Side-chain choices in an antibody against a DUF3168 protein

The target is a DUF3168 domain-containing protein, and the binder is an antibody Fv made of heavy and light variable domains.

Target sequence: MKYPDQEIHDEIYKIVSQLGYRVFTFLPKEGTKYPFIVIGDTHLLPTATKSFLIGEVALNIHVWSDMTSRKKVSDIIHSLLHSFSKIRRIDERQWSMKLGSDSQIIKDNSTDEQLYHGIISVNFKFIG

Starting antibody: VH: QITLKESGPTLVKPTQTLTLTCTFSGFSLTEEGTVVSWIRQPPGKALEWLASINWVDFEDYNPSLKSRLTVTKDTSKNQVVLTMTNMDPVDTATYYCARSEYRELDYWGQGTLVTVSS VL: DIQMTQSPSSLSTSVGDRVTITCRASQDIMSTLAWYQQKPGKAPKLLIYDADKLESGVASRFSGSGSGTDFTFTISSLQPEDVATYFCQQLYGPDKTFGQGTKLEIK

Residues are numbered sequentially along each chain. The prefixes H: and L: mark the antibody's heavy and light chains, and unprefixed residues belong to the target.

The site spans a helix carrying Tyr13, Lys14, Ser17, Gln18 and Leu19, the following loop from Gly20 to Arg22, nearby Pro35, and a helical stretch from Lys72 to Lys86. The light chain lies along the first helix, while the heavy chain covers its end, the loop and the later helical stretch. All structures and effects on binding described here come from computation, not experiment. Each variant is made from the running best, initially the starting antibody, and compared with it.

1. Lysine in place of H:Arg103, together with glutamine in place of H:Glu104, is predicted to boost binding. Both CDR-H3 positions only graze Gln18, before and after, so the contacts do not explain the gain, and neither mutation can be credited alone. The variant becomes the running best.

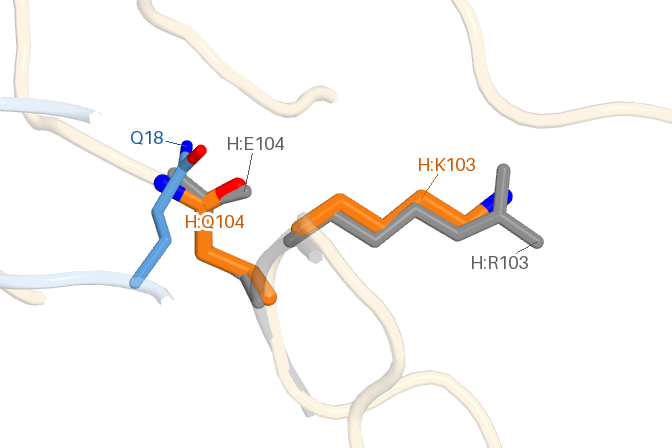
Lysine in place of H:Arg103 and glutamine in place of H:Glu104 near Gln18, with old side chains gray, new ones orange and the target's residues blue. Throughout, dashed lines are the polar contacts of just the one model drawn; the discussion ignores those that don't recur across predictions.

2. Leucine in place of H:Asn54 is predicted to diminish binding sharply. This CDR-H2 asparagine hydrogen-bonds to the backbone of Leu19. Leucine rests against Leu19, Gly20 and Tyr21, but its side chain cannot form that bond. The added packing seems a poor exchange for satisfying a polar backbone group, and asparagine stays.

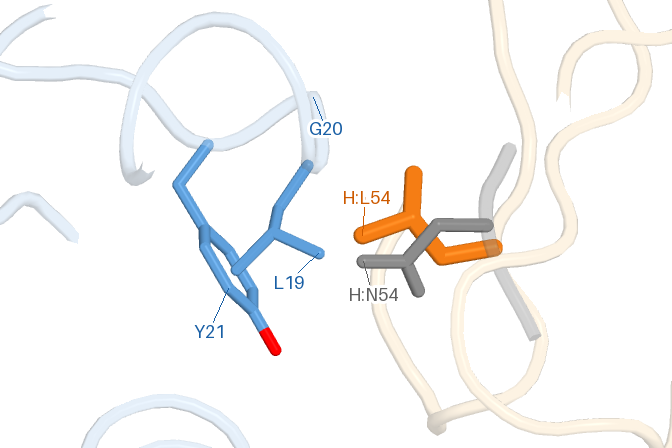
Leucine in place of H:Asn54, beside Leu19, Gly20 and Tyr21.

3. With aspartate in place of H:Phe58, predicted binding falls steeply. The CDR-H2 ring nestles among Gly20, Tyr21, Arg22, Pro35 and Ile76. The variant cannot be placed reliably on the target, so its contacts are unknown, but a short, charged side chain is probably ill suited to this largely nonpolar patch. Phenylalanine is retained.

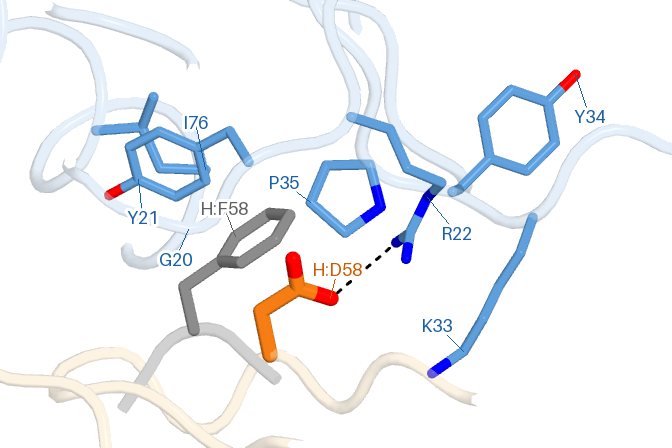
Aspartate in place of H:Phe58, with target residues including Tyr21, Arg22, Pro35 and Ile76.

4. Arginine in place of H:Tyr102, in CDR-H3, is predicted to boost binding. Like tyrosine, it packs against Leu19, and it adds a hydrogen bond to Ser83. Arginine offers a hydrocarbon stem for packing and a polar tip with long reach, advantages that apparently outweigh its approach to the similarly charged Lys86. The mutation is carried forward.

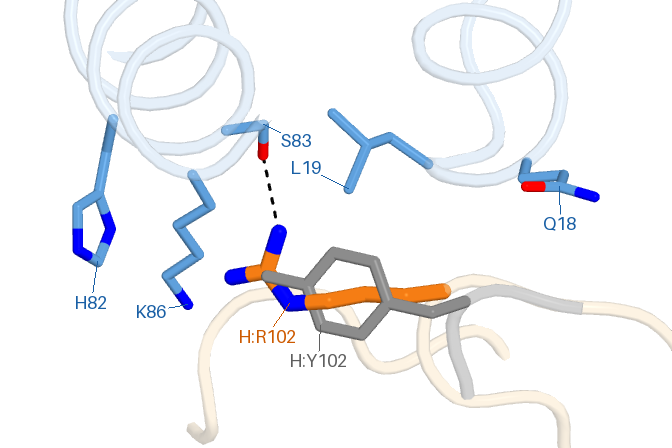
Arginine in place of H:Tyr102, with Gln18, Leu19, His82, Ser83 and Lys86.

5. Aspartate in place of L:Tyr92 is predicted to diminish binding greatly. Either residue at this CDR-L3 position touches Tyr13 and hydrogen-bonds to it through the antibody backbone. Elsewhere, the bond from the backbone of H:Glu59 to Arg22 disappears. A carboxylate may be a poorer neighbor for Tyr13 than another aromatic ring, and tyrosine stays.

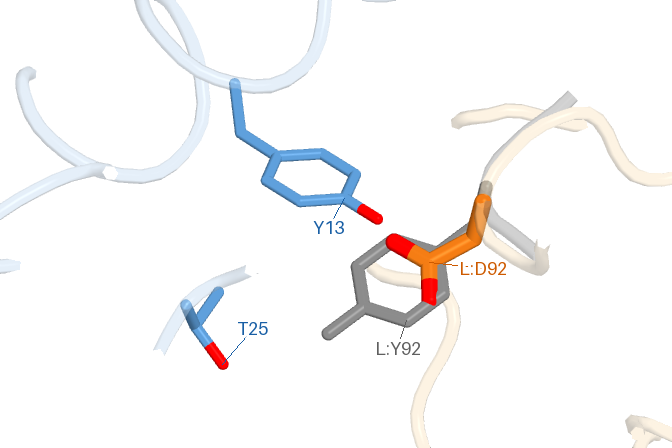
Aspartate in place of L:Tyr92, near Tyr13 and Thr25.

6. Putting aspartate in place of L:Thr32 brings a large predicted loss of binding. The CDR-L1 threonine lies against Lys14, so an acid might seem a natural partner. However, L:Asp50 already forms a salt bridge with that lysine, and another negative charge nearby could be unfavorable. This remains conjecture, because the variant has no dependable modelled arrangement on the target. Threonine is kept.

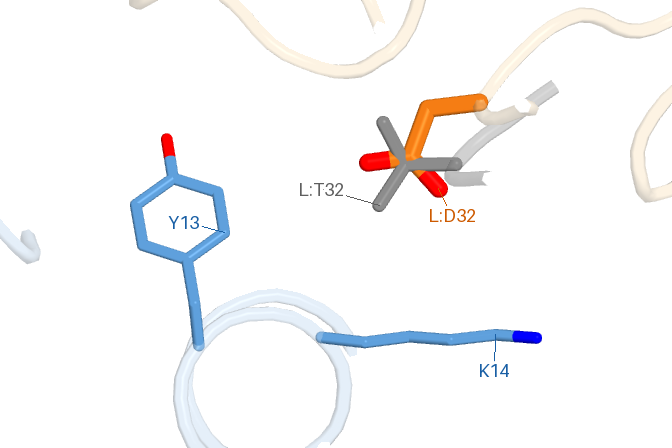
Aspartate in place of L:Thr32, with Tyr13 and Lys14.

7. Tyrosine in place of H:Phe58, combined with asparagine in place of L:Tyr92, leaves predicted binding about the same. H:Tyr58 preserves the ring's packing, also touches Gly20, and adds hydrogen bonds to Arg22 and to the backbones of Arg22 and Pro35. L:Asn92 keeps the contacts with Tyr13 and gains a hydrogen bond to it, while H:Trp55 loses touch with Tyr21. The mutations may each be neutral or may offset one another. Neither is adopted.

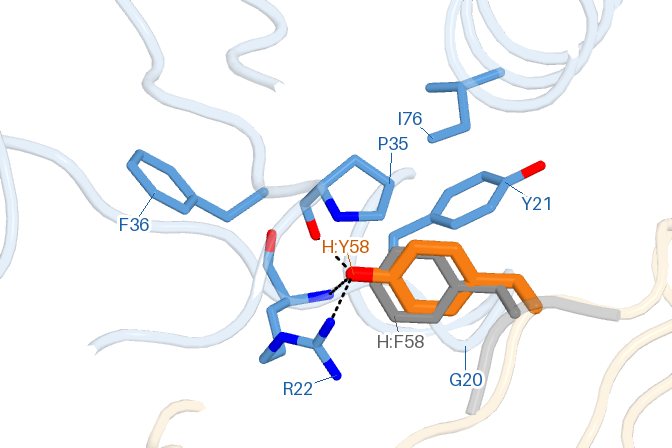
Tyrosine in place of H:Phe58, with target residues including Gly20, Tyr21, Arg22, Pro35 and Ile76.

8. Glutamine in place of L:Tyr92 is predicted to diminish binding. The backbone hydrogen bond and the packing with Tyr13 both persist, so no missing contact accounts for the drop. A flexible amide side chain plausibly fits against Tyr13 less well than a broad, rigid ring does. The running best is unchanged.

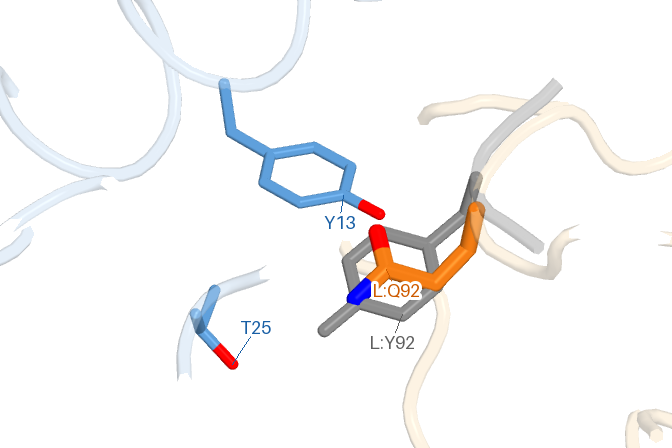
Glutamine in place of L:Tyr92, near Tyr13 and Thr25.

9. Binding is expected to weaken with arginine in place of L:Leu91, in CDR-L3. The backbone at this position still hydrogen-bonds to Ser17, and arginine adds a bond to that serine's own backbone. The extra bond may not repay the cost of drawing a charged group partly out of water. The variant is set aside.

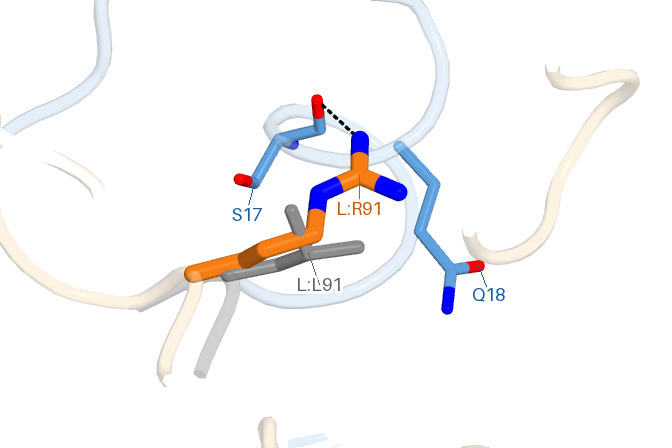
Arginine in place of L:Leu91, beside Ser17 and Gln18.

10. Glycine in place of L:Leu91 is also predicted to diminish binding. The bond to Ser17 needs no side chain and survives, leaving the loss unexplained by contacts. Removing the side chain could loosen the loop or leave empty space. Glycine is not carried forward.

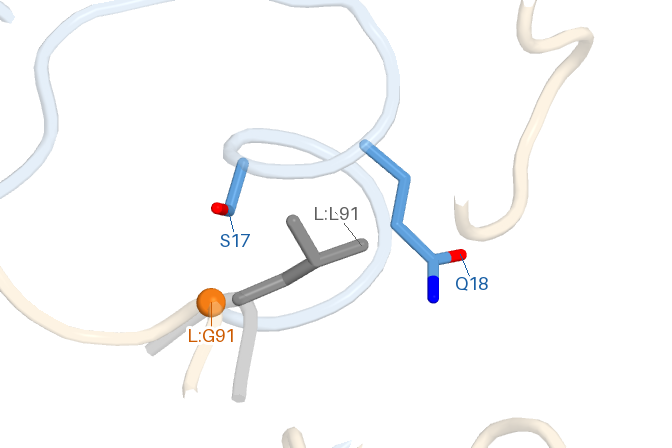
Glycine in place of L:Leu91, beside Ser17 and Gln18.

11. Leucine in place of H:Asn54, now in a design carrying H:Arg102, is again predicted to diminish binding severely. The hydrogen bond to the Leu19 backbone gives way to packing against Gly20 and Tyr21, and H:Val35 also loses contact with Leu19. The same result in both backgrounds strengthens the inference that this polar link matters, and asparagine remains.

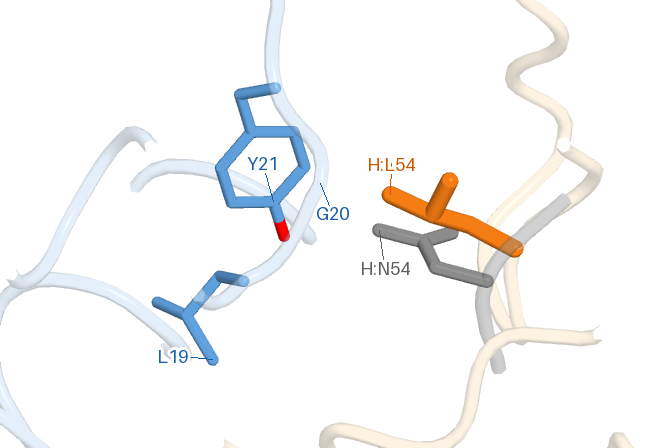
Leucine in place of H:Asn54, with Leu19, Gly20 and Tyr21.

12. Phenylalanine in place of L:Leu91 is predicted to boost binding. It retains the backbone bond to Ser17 and, unlike leucine, packs against Lys14 and Gln18. Although these target residues have polar tips, their stems offer nonpolar surface. A ring probably covers that surface better than leucine, arginine or glycine can. The mutation joins the running best.

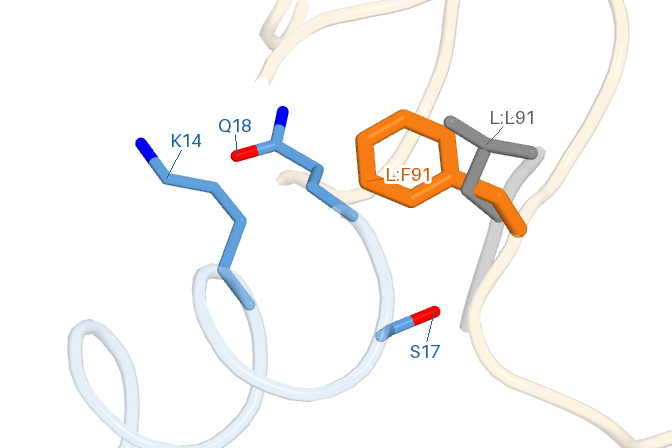
Phenylalanine in place of L:Leu91, with Lys14, Ser17 and Gln18.

13. Arginine in place of H:Gln104 causes a steep fall in predicted binding. In the current running best, this glutamine hydrogen-bonds to Gln18, whereas arginine merely brushes Ser17. Packing is also lost between H:Trp55 and Tyr21, H:Asp60 and Arg22, and H:Arg102 and Leu19, although H:Val35 gains contact with Gly20. The longer, charged side chain appears to unsettle the wider interface, and glutamine stays.

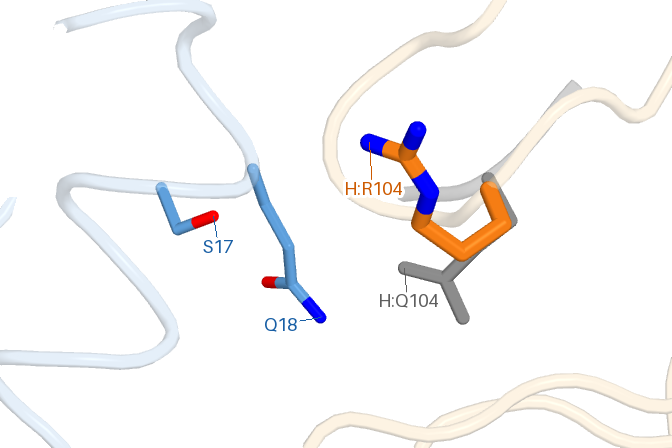
Arginine in place of H:Gln104, near Ser17 and Gln18.

14. Glutamine in place of H:Lys103 is predicted to diminish binding greatly. Lysine only skims Gln18, and glutamine makes no lasting target contact. The larger changes lie elsewhere: H:Arg102 loses both Leu19 and Ser83, and H:Trp55 leaves Tyr21, while H:Glu32 gains a salt bridge with Lys86. Lysine may act indirectly by helping to position CDR-H3, and it is retained.

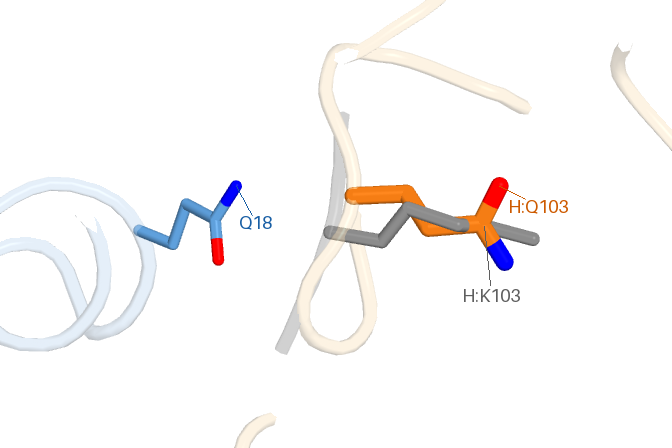
Glutamine in place of H:Lys103, near Gln18.

15. Threonine in place of H:Val56 makes little difference to predicted binding. The CDR-H2 valine sits against Tyr21 and Asp75, whereas the similarly shaped threonine hydrogen-bonds to Tyr21. The polar contact seems roughly to balance the lost packing, and the running best keeps valine.

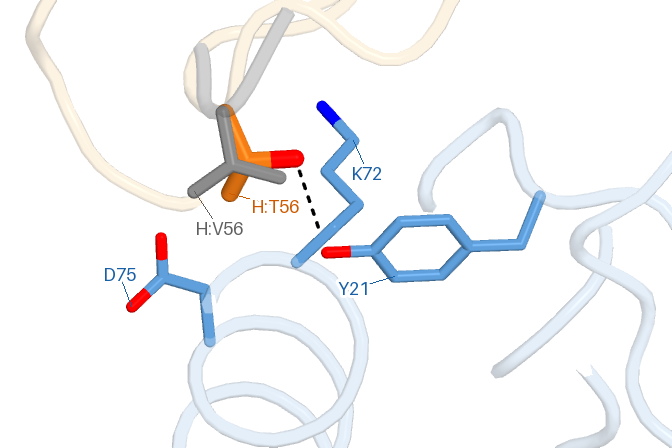
Threonine in place of H:Val56, with Tyr21, Lys72 and Asp75.

The best design overall is variant 12, which carries H:Arg102, H:Lys103, H:Gln104 and L:Phe91. It is predicted to bind far better than the starting antibody, and its interface is modelled with confidence.

Final antibody: VH: QITLKESGPTLVKPTQTLTLTCTFSGFSLTEEGTVVSWIRQPPGKALEWLASINWVDFEDYNPSLKSRLTVTKDTSKNQVVLTMTNMDPVDTATYYCARSERKQLDYWGQGTLVTVSS VL: DIQMTQSPSSLSTSVGDRVTITCRASQDIMSTLAWYQQKPGKAPKLLIYDADKLESGVASRFSGSGSGTDFTFTISSLQPEDVATYFCQQFYGPDKTFGQGTKLEIK

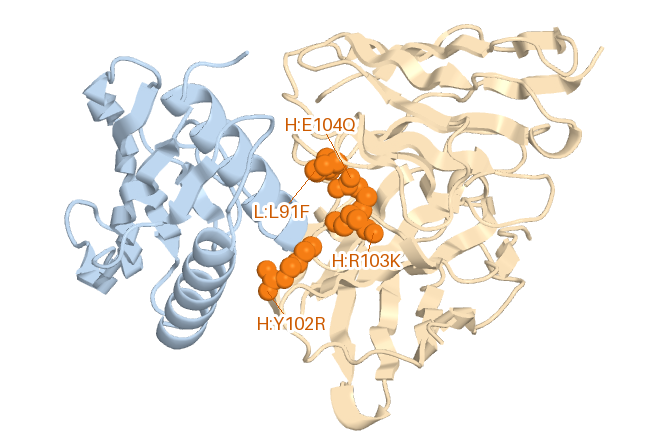
The whole final complex, with the target pale blue, the antibody pale orange and side chains that differ from the start as orange spheres.

Against this target, the predictions favor aromatic side chains at H:58, against Tyr21, Arg22, Pro35 and Ile76; at L:91, over Lys14 and Gln18; and at L:92, beside Tyr13. They also favor well-placed polar groups: asparagine at H:54 for the Leu19 backbone, glutamine at H:104 for Gln18, and arginine at H:102 to span Leu19 and Ser83. Lysine is preferred to glutamine at H:103 despite scant direct contact, while H:56 accepts valine or threonine. The salt bridges from H:Asp60 to Arg22 and from L:Asp50 to Lys14 appear in both the starting and final models, though no variant tests them directly.

The predictions argue against aspartate at H:58, L:32 or L:92, glutamine at L:92, leucine at H:54, glycine at L:91, and arginine at L:91 or H:104. An extra hydrogen bond does not by itself ensure a predicted gain. The single mutations that fare best add a contact while preserving the packing and hydrogen bonds their position already provides.